# A nanobody interface with a DUF7878 domain-containing protein

The target is a DUF7878 domain-containing protein from Aeribacillus.

Target sequence: MDSISNQLEFVYQFTTDESYIPKKWKKDSAIVLKVEGVFKILVDGKLYFHDEYLAILEFYLYLHRWLAIIESKKYFIPEFHHYSLDWHEDEPLISIIPFDNNDKARLTSIWRKEPFDPVFKMDYIVNQLTELRDQLKKDIEAHYNISVEPFIDKFPIRALAVIDKKRGKTKWF

Starting nanobody, numbered sequentially along the chain: QLQLVESGGGLVQAGGSMRLSCAASRNIDDVFFGWHRQAPGKQRELVAKIGFQRPTYADSVKGRFTISRDNTKNTVYLQMNSLKVEDTAVYYCAALDASTVKYYWGQGTQVTVSS

A model of the two together, with the target as the first chain:
Amino acid sequence: MDSISNQLEFVYQFTTDESYIPKKWKKDSAIVLKVEGVFKILVDGKLYFHDEYLAILEFYLYLHRWLAIIESKKYFIPEFHHYSLDWHEDEPLISIIPFDNNDKARLTSIWRKEPFDPVFKMDYIVNQLTELRDQLKKDIEAHYNISVEPFIDKFPIRALAVIDKKRGKTKWF
Amino acid sequence: QLQLVESGGGLVQAGGSMRLSCAASRNIDDVFFGWHRQAPGKQRELVAKIGFQRPTYADSVKGRFTISRDNTKNTVYLQMNSLKVEDTAVYYCAALDASTVKYYWGQGTQVTVSS
């Protein structure tokens, strides 16, 4: 039986700012990858995930779309998978997997700092991620003096899983 | 629209070092790069890639190879140290234009490591 974790915390700090982003790029998809920073996930007070160079706006766009699906579809909670263009595309960097009839979710990462995959009540983790989405929007927009809205429907999530059959089986970025 | 030209390949003895270069035909501020290699009779494999800052390496080359970029020269490098005979391959520079999500490939440069 999996133990239920009760604390999920996110800590982040941007390592770039508005001056790193040319004004002509504020609507360009490349800006999504220039919003970077330290990103940490703590589970029950212990460090679970730590990236010095996470593309935080890219992560926000994945999170926004996932939550929008949950908010719009009463009986459907899809898997969350963060495939980053700035990472090897064969595996997602962070995943949230519903199970037990959507009563629970498992957090996984290929970069996990603990030898286990934490389990949360679904309502709890969805609430924590909703708060994260809202806080990330505010902090990104204030720190970089940009709007995230142009990217929500236009960022090419499909770019995560490009397979070049002529060049081999390995996904590319 | 983006052209890549590799250089720096050749013959080197095992244990030696070699530096490959990949010159791009335009500004690379919005471009991600990778080095791939293909040995005779084997599938092409990713060796190293670099986004704007973060390098990533295949396990077989970690600690021996270093990818870097110089945006002022529109050039990406692969420094290969402690070369092994199994590193013998044609090495290809690959680029991903982050704005268009289009991939570009160089023609490759031969690296031969003799024992």

The structures and binding effects described here are all predictions, and experiments might show something different.

## The CDR1 and CDR2 loops

The first mutant changes F to V at position 32 of the binder, in CDR1, and comes out behind the starting design in the prediction. Valine keeps the site hydrophobic but gives up the broad aromatic ring. Neither design has a reliable placement on the target, so no particular contact explains the difference. The start serves as the reference, the best design so far, on which each new mutant is built.

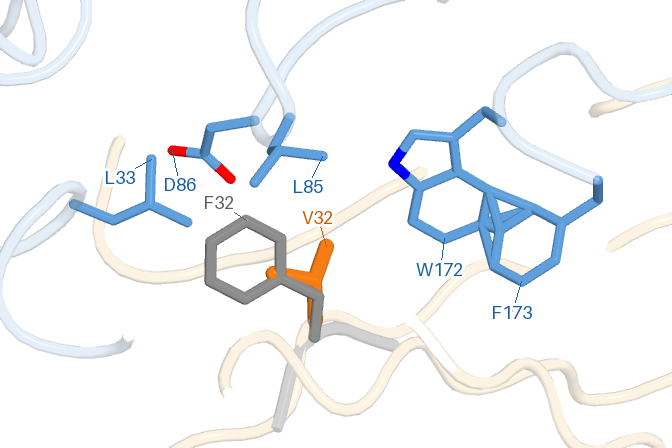
F to V at binder position 32 near target L33, L85 and F173, with the old side chain in gray, the new one in orange and target residues in blue. Dashes in these pictures mark polar contacts in a single prediction; some don't hold up in repeat predictions, and the text doesn't count them.

In CDR2, R to L at position 54 is paired with T to I at position 56, and predicted binding is reduced. A positive charge and a hydroxyl give way to hydrocarbon side chains that cannot form hydrogen bonds. The loss of polar groups may matter, but the binding geometry remains uncertain, and neither mutation is kept.

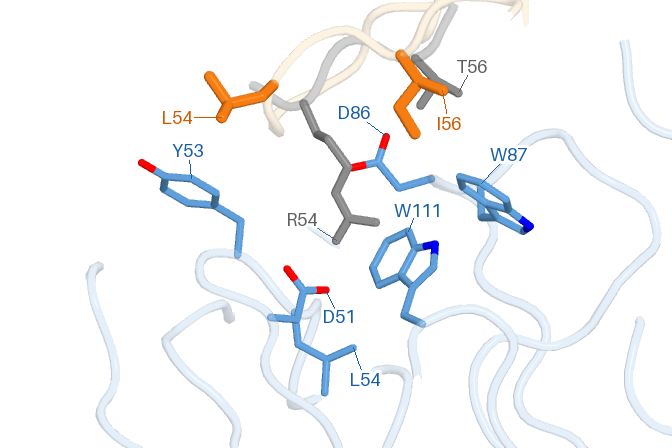
R to L at position 54 and T to I at position 56, with target D51, Y53, D86 and W87.

## CDR2 together with CDR3

A mutant combining F to V at position 52, R to F at position 54 and A to V at position 94 is predicted to destabilize the complex. In effect, it moves an aromatic ring two places along CDR2, removes a charge and adds bulk at the base of CDR3. There are no dependable contacts with which to separate these effects.

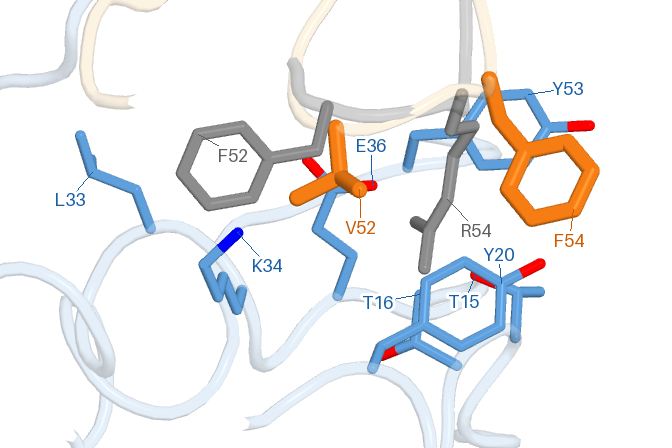
R to F at position 54 and F to V at position 52, with the old binder overlaid on the new pose near target L33, K34 and Y53.

Predicted binding is also reduced by F to E at position 52, A to S at position 98 and V to K at position 101. Three nonpolar side chains in CDR2 and CDR3 become polar or charged. Such groups are costly to bury without partners, although the placement is too uncertain to show whether that happens here.

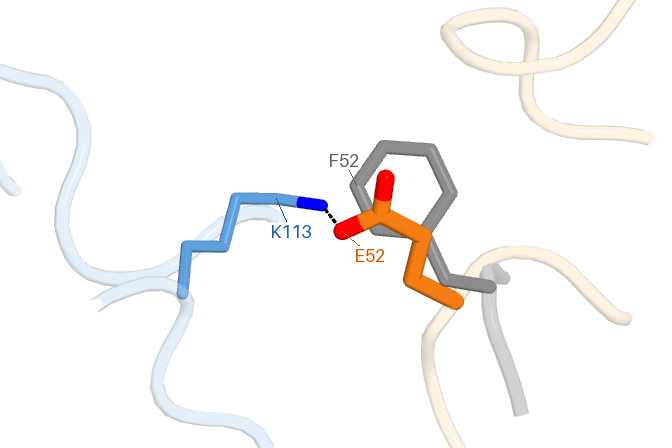
F to E at position 52, with the old binder overlaid on the new pose near target K113.

## Aromatic and charged positions in CDR1 and CDR2

With D to W at position 29, F to Y at position 32 and R to W at position 54, the binder comes out behind in the prediction. Two charges are exchanged for large rings, and an existing ring gains a hydroxyl. Aromatic surface often helps in antibody interfaces, but here it yields no well-defined complex.

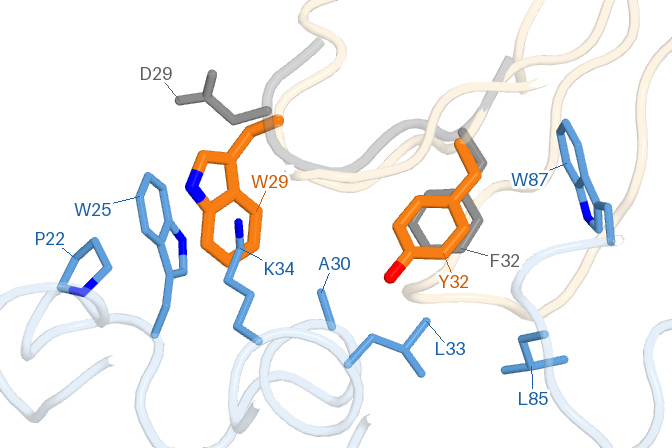
F to Y at position 32 and D to W at position 29, with target W25, A30, L33 and L85.

A single mutation, Q to Y at position 53, is predicted to destabilize the complex. Glutamine has a flexible amide that can both donate and accept hydrogen bonds, whereas tyrosine is bulkier and stiffer. The comparison isolates a preference for glutamine over tyrosine, though neither model is settled enough to reveal why.

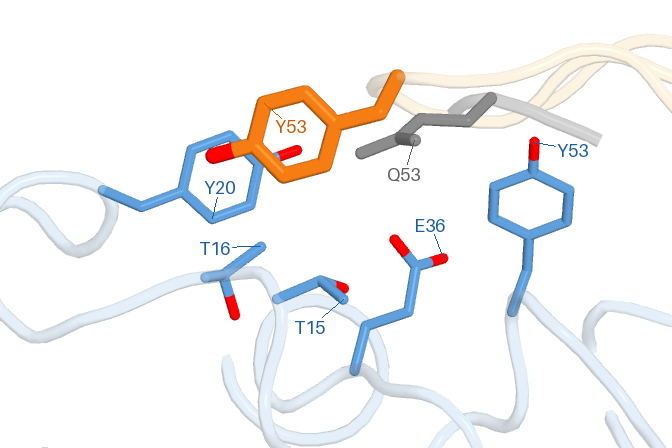
Q to Y at position 53, with target T15, E36 and Y53.

Changing F to R at position 52 and R to L at position 54 reduces predicted binding. CDR2 keeps its net charge, but the arginine moves and the ring disappears. Overall charge therefore seems an insufficient guide to this loop, whose position on the target is still unresolved.

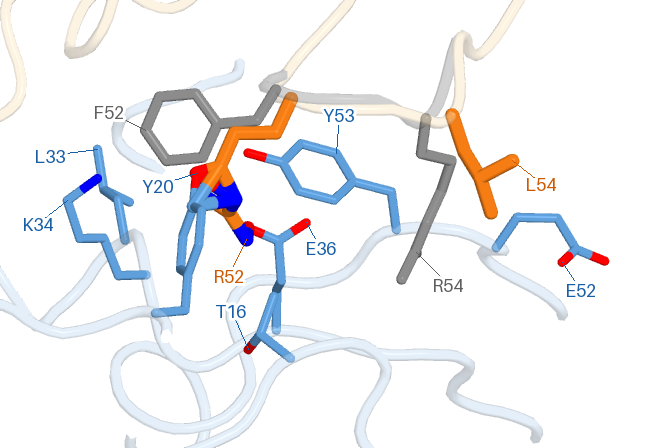
F to R at position 52 and R to L at position 54, with the old binder overlaid on the new pose near target K34, E36 and Y53.

The mutant with R to K at position 54 and T to M at position 56 falls behind in the prediction. Lysine preserves the charge but lacks arginine's flat array of hydrogen-bond donors, and methionine replaces a short polar side chain with a long nonpolar one. Without a trustworthy pose, either could be responsible. The start remains the reference.

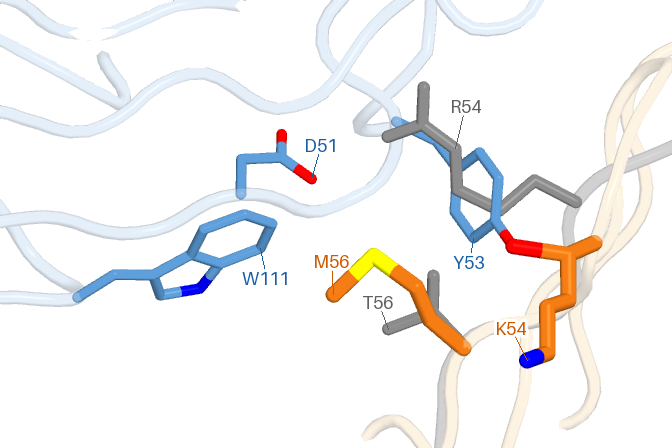
R to K at position 54 and T to M at position 56, with the old binder overlaid on the new pose near target D51, Y53 and W111.

## CDR1 together with CDR3

The next mutant carries D to N at position 30, F to I at position 32 and V to E at position 101, and predicted binding is greatly improved. The nanobody now takes up a defined position. Binder N30 rests against A30 in a target helix, while binder I32 just grazes target L85. In CDR3, E101 forms a salt bridge with target R158, hydrogen bonds to that residue's backbone and to target S29, and lies against target I157 and R158.

Removing the charge at position 30 plausibly eases the approach to a nonpolar alanine, and the glutamate finds a complementary charge. Isoleucine makes too little contact for its role to be clear. No one mutation can take the credit, and all three pass into the new reference.

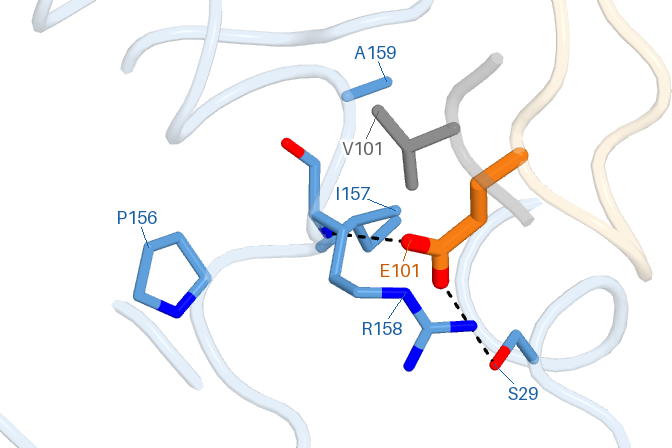
V to E at position 101, with target S29, I157 and R158.

## The CDR2 backbone and neighboring side chains

P to I at position 55 is predicted to stabilize the complex. Neither residue keeps a steady contact with the target, so the effect is probably indirect. Proline restricts the backbone, and replacing it may let CDR2 settle differently. Consistent with this, binder Q53 gains a hydrogen bond to target T15 and packs against target E36, while binder E101 loses its packing against target I157 and R158. This mutant becomes the reference.

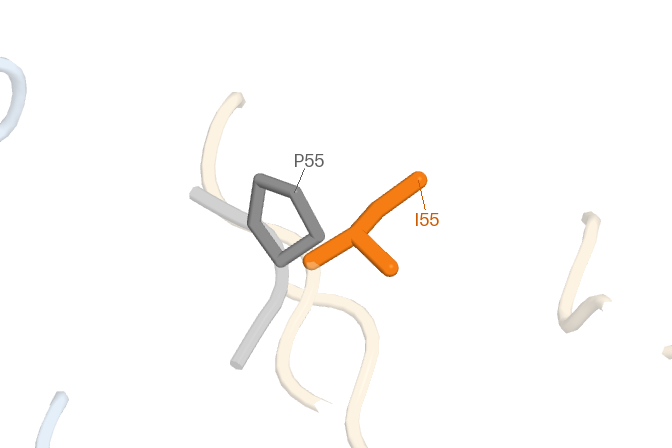
P to I at position 55, with no target residue close enough to be drawn.

F to Y at position 52, R to F at position 54 and S to F at position 99 together put the binder far behind in the prediction. In the reference, binder F52 lies against target L33 and K34, and binder S99 hydrogen bonds to target D28. Binder R54 forms salt bridges with target D51 and D86, and both packs against target Y53 and hydrogen bonds to its backbone.

Phenylalanine side chains cannot supply the polar interactions at either 54 or 99, which may be why the mutant has no reliable pose. The effect of the added hydroxyl at 52 cannot be separated from these losses, and the reference stands.

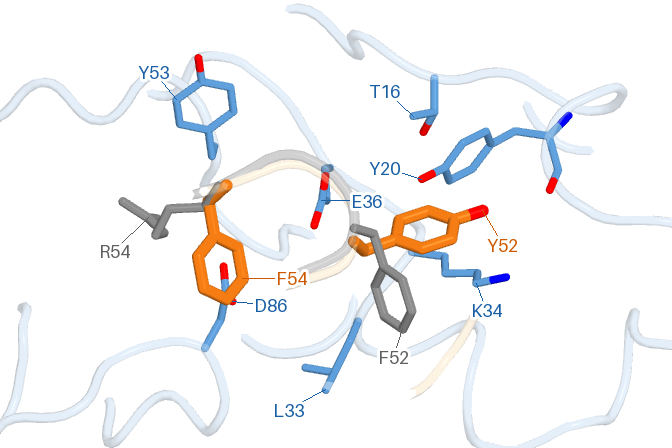
F to Y at position 52 and R to F at position 54, with the mutant overlaid on the reference pose near target L33, K34, Y53 and D86.

## Position 30 and sites across the three loops

Predicted binding is sharply reduced by N to W at position 30, I to K at position 32 and T to H at position 56. In the reference, binder N30 sits against target W25 and A30 and hydrogen bonds to target K34. Binder I32 lightly brushes target L33, D86 and F173, and binder T56 is at the edge of target W87 and H88. Tryptophan may be too large for the first site, and lysine brings a charge into partly hydrophobic surroundings. Both explanations are tentative because the mutant cannot be placed with confidence. It is set aside.

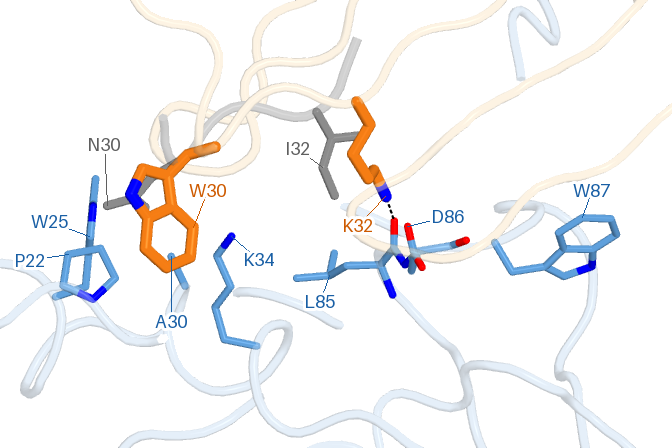
N to W at position 30 and I to K at position 32, with target W25, A30, K34 and D86.

N to L at position 30, paired with E to S at position 101, comes out ahead in the prediction. Binder L30 gives up asparagine's hydrogen bond and packs against target W25, A30 and K34. A ring, a methyl group and the hydrocarbon stem of a lysine plausibly make a good seat for a medium-sized nonpolar side chain.

In the reference, binder E101 only rests against target L85 and P156, without its earlier salt bridge, so the charge may be dispensable. The smaller S101 scarcely reaches target L85. Elsewhere, binder K49 gains a salt bridge with target D86, and a backbone hydrogen bond from binder D29 to target K34 is lost. Both mutations enter the reference, with their separate contributions unknown.

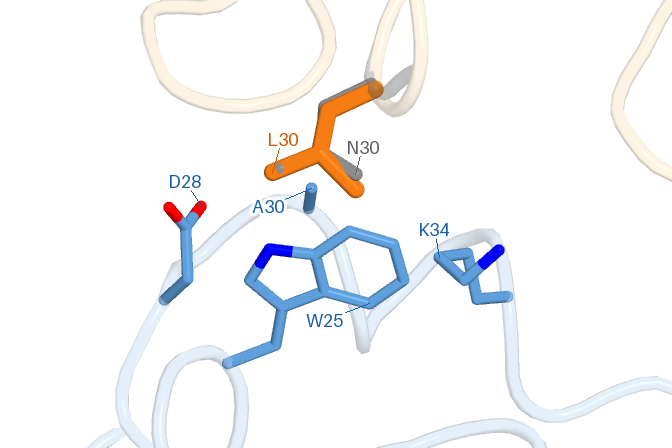
N to L at position 30, with target W25, D28, A30 and K34.

## The basic residues of CDR2 and the flanking loops

The combination of R to N at position 54, L to W at position 96 and A to Y at position 98 is predicted to destabilize the complex severely. Asparagine is short and neutral, and cannot replace arginine's salt bridges to target D51 and D86. In the reference CDR3, L96 skims target L33 and L85, while A98 fits against target A30. Large rings at these sites may crowd the helix, though the mutant gives no dependable pose in which to check. None of the mutations is retained.

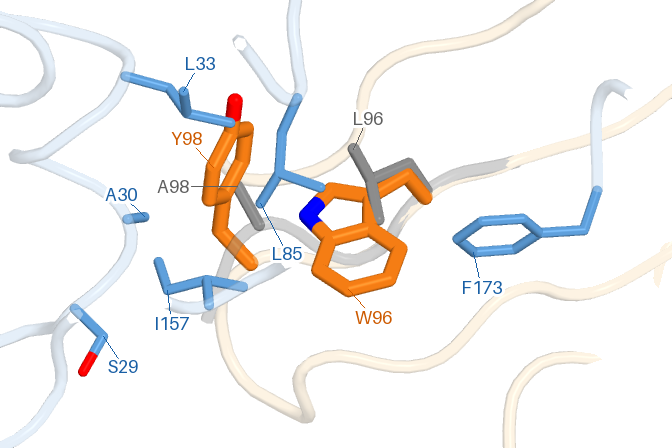
A to Y at position 98 and L to W at position 96, with the mutant overlaid on the reference pose near target A30, L33 and L85.

With D to N at position 29 and K to H at position 49, predicted binding is greatly reduced. Binder residue 29 lies against target W25 in either form. At the start of CDR2, K49 makes a salt bridge with target D86 and a hydrogen bond to its backbone. Binder H49 still hydrogen bonds to D86 and packs against it and target H88, but the salt bridge is gone. Binder R54 gains a hydrogen bond to the D86 backbone, while binder L30 loses contact with target K34.

Histidine is shorter than lysine and mostly neutral, so the lost charge pair is a likely cause, although a contribution from position 29 cannot be excluded. The reference is unchanged.

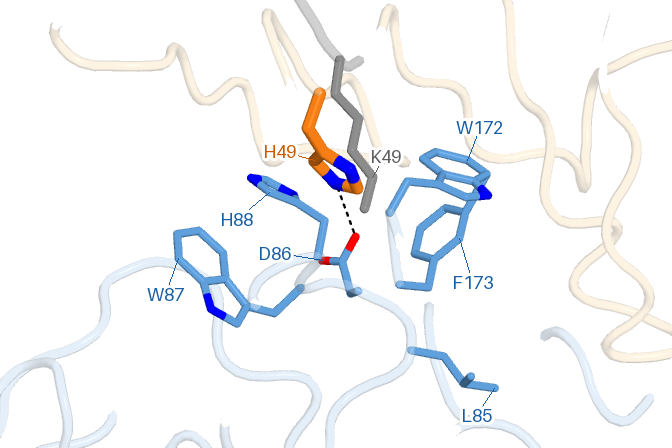
K to H at position 49, with target D86, H88 and W172.

A mutant with R to I at position 54, L to K at position 96 and Y to V at position 103 comes out far behind in the prediction. Isoleucine cannot pair with target D51 and D86, and lysine puts a charge where leucine borders target L33 and L85. Valine removes the CDR3 ring that rests on target W172 and F173. Any of these could contribute to the loss of a defined pose, and the mutant is not carried forward.

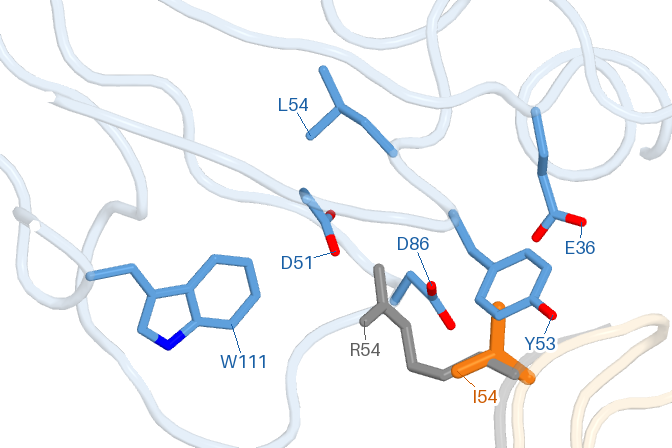
R to I at position 54, with the mutant overlaid on the reference pose near target D51, Y53 and D86.

## The interface as a whole

The best design of the series carries D to L at position 30, F to I at position 32, P to I at position 55 and V to S at position 101. It comes out far ahead of the start in the prediction, and its interface is modelled with confidence.

Its sequence is: QLQLVESGGGLVQAGGSMRLSCAASRNIDLVIFGWHRQAPGKQRELVAKIGFQRITYADSVKGRFTISRDNTKNTVYLQMNSLKVEDTAVYYCAALDASTSKYYWGQGTQVTVSS

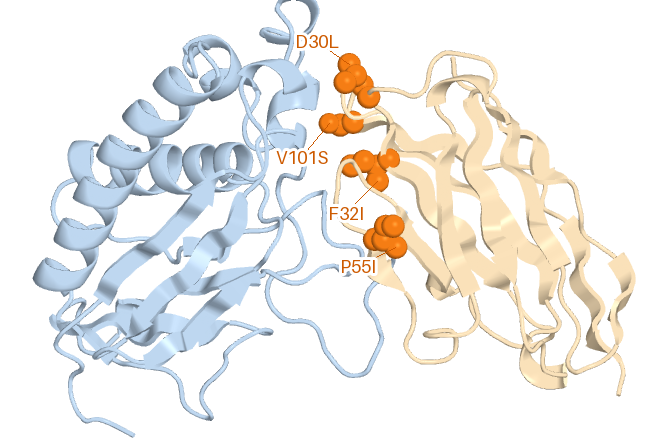
The whole final complex, with the target in pale blue, the binder in pale orange and side chains that differ from the start as orange spheres.

Against this target, the predictions favor a CDR2 that offers long, positively charged side chains to the acidic residues: binder K49 for target D86, and binder R54 for both D51 and D86. Neutral polar groups add hydrogen bonds, from binder Q53 to target T15 and E36, and from binder S99 to target D28. At position 55, isoleucine is preferred to proline, probably through its effect on the loop.

The target's helical surface appears to suit nonpolar side chains of matched size. Binder L30 meets target W25, A30 and K34, binder F52 covers target L33 and K34, and the small binder A98 sits against target A30, with binder D29 also lying against W25. At the target's C terminus, W172 is met by the rings of binder Y103 and framework residues H36 and W105, and Y103 also reaches F173. Framework L46 rests on target H88.

The predictions argue against tyrosine at position 53 and, less directly, against replacing F52 or R54, removing the charge at 49 or the ring at 103, placing large aromatics at 30, 96, 98 or 99, or putting lysine at 32 or 96. These latter cautions come from combined mutations, so each remains an inference. The favored binder keeps its basic residues on the target's aspartates and covers the neighboring nonpolar surfaces without crowding them.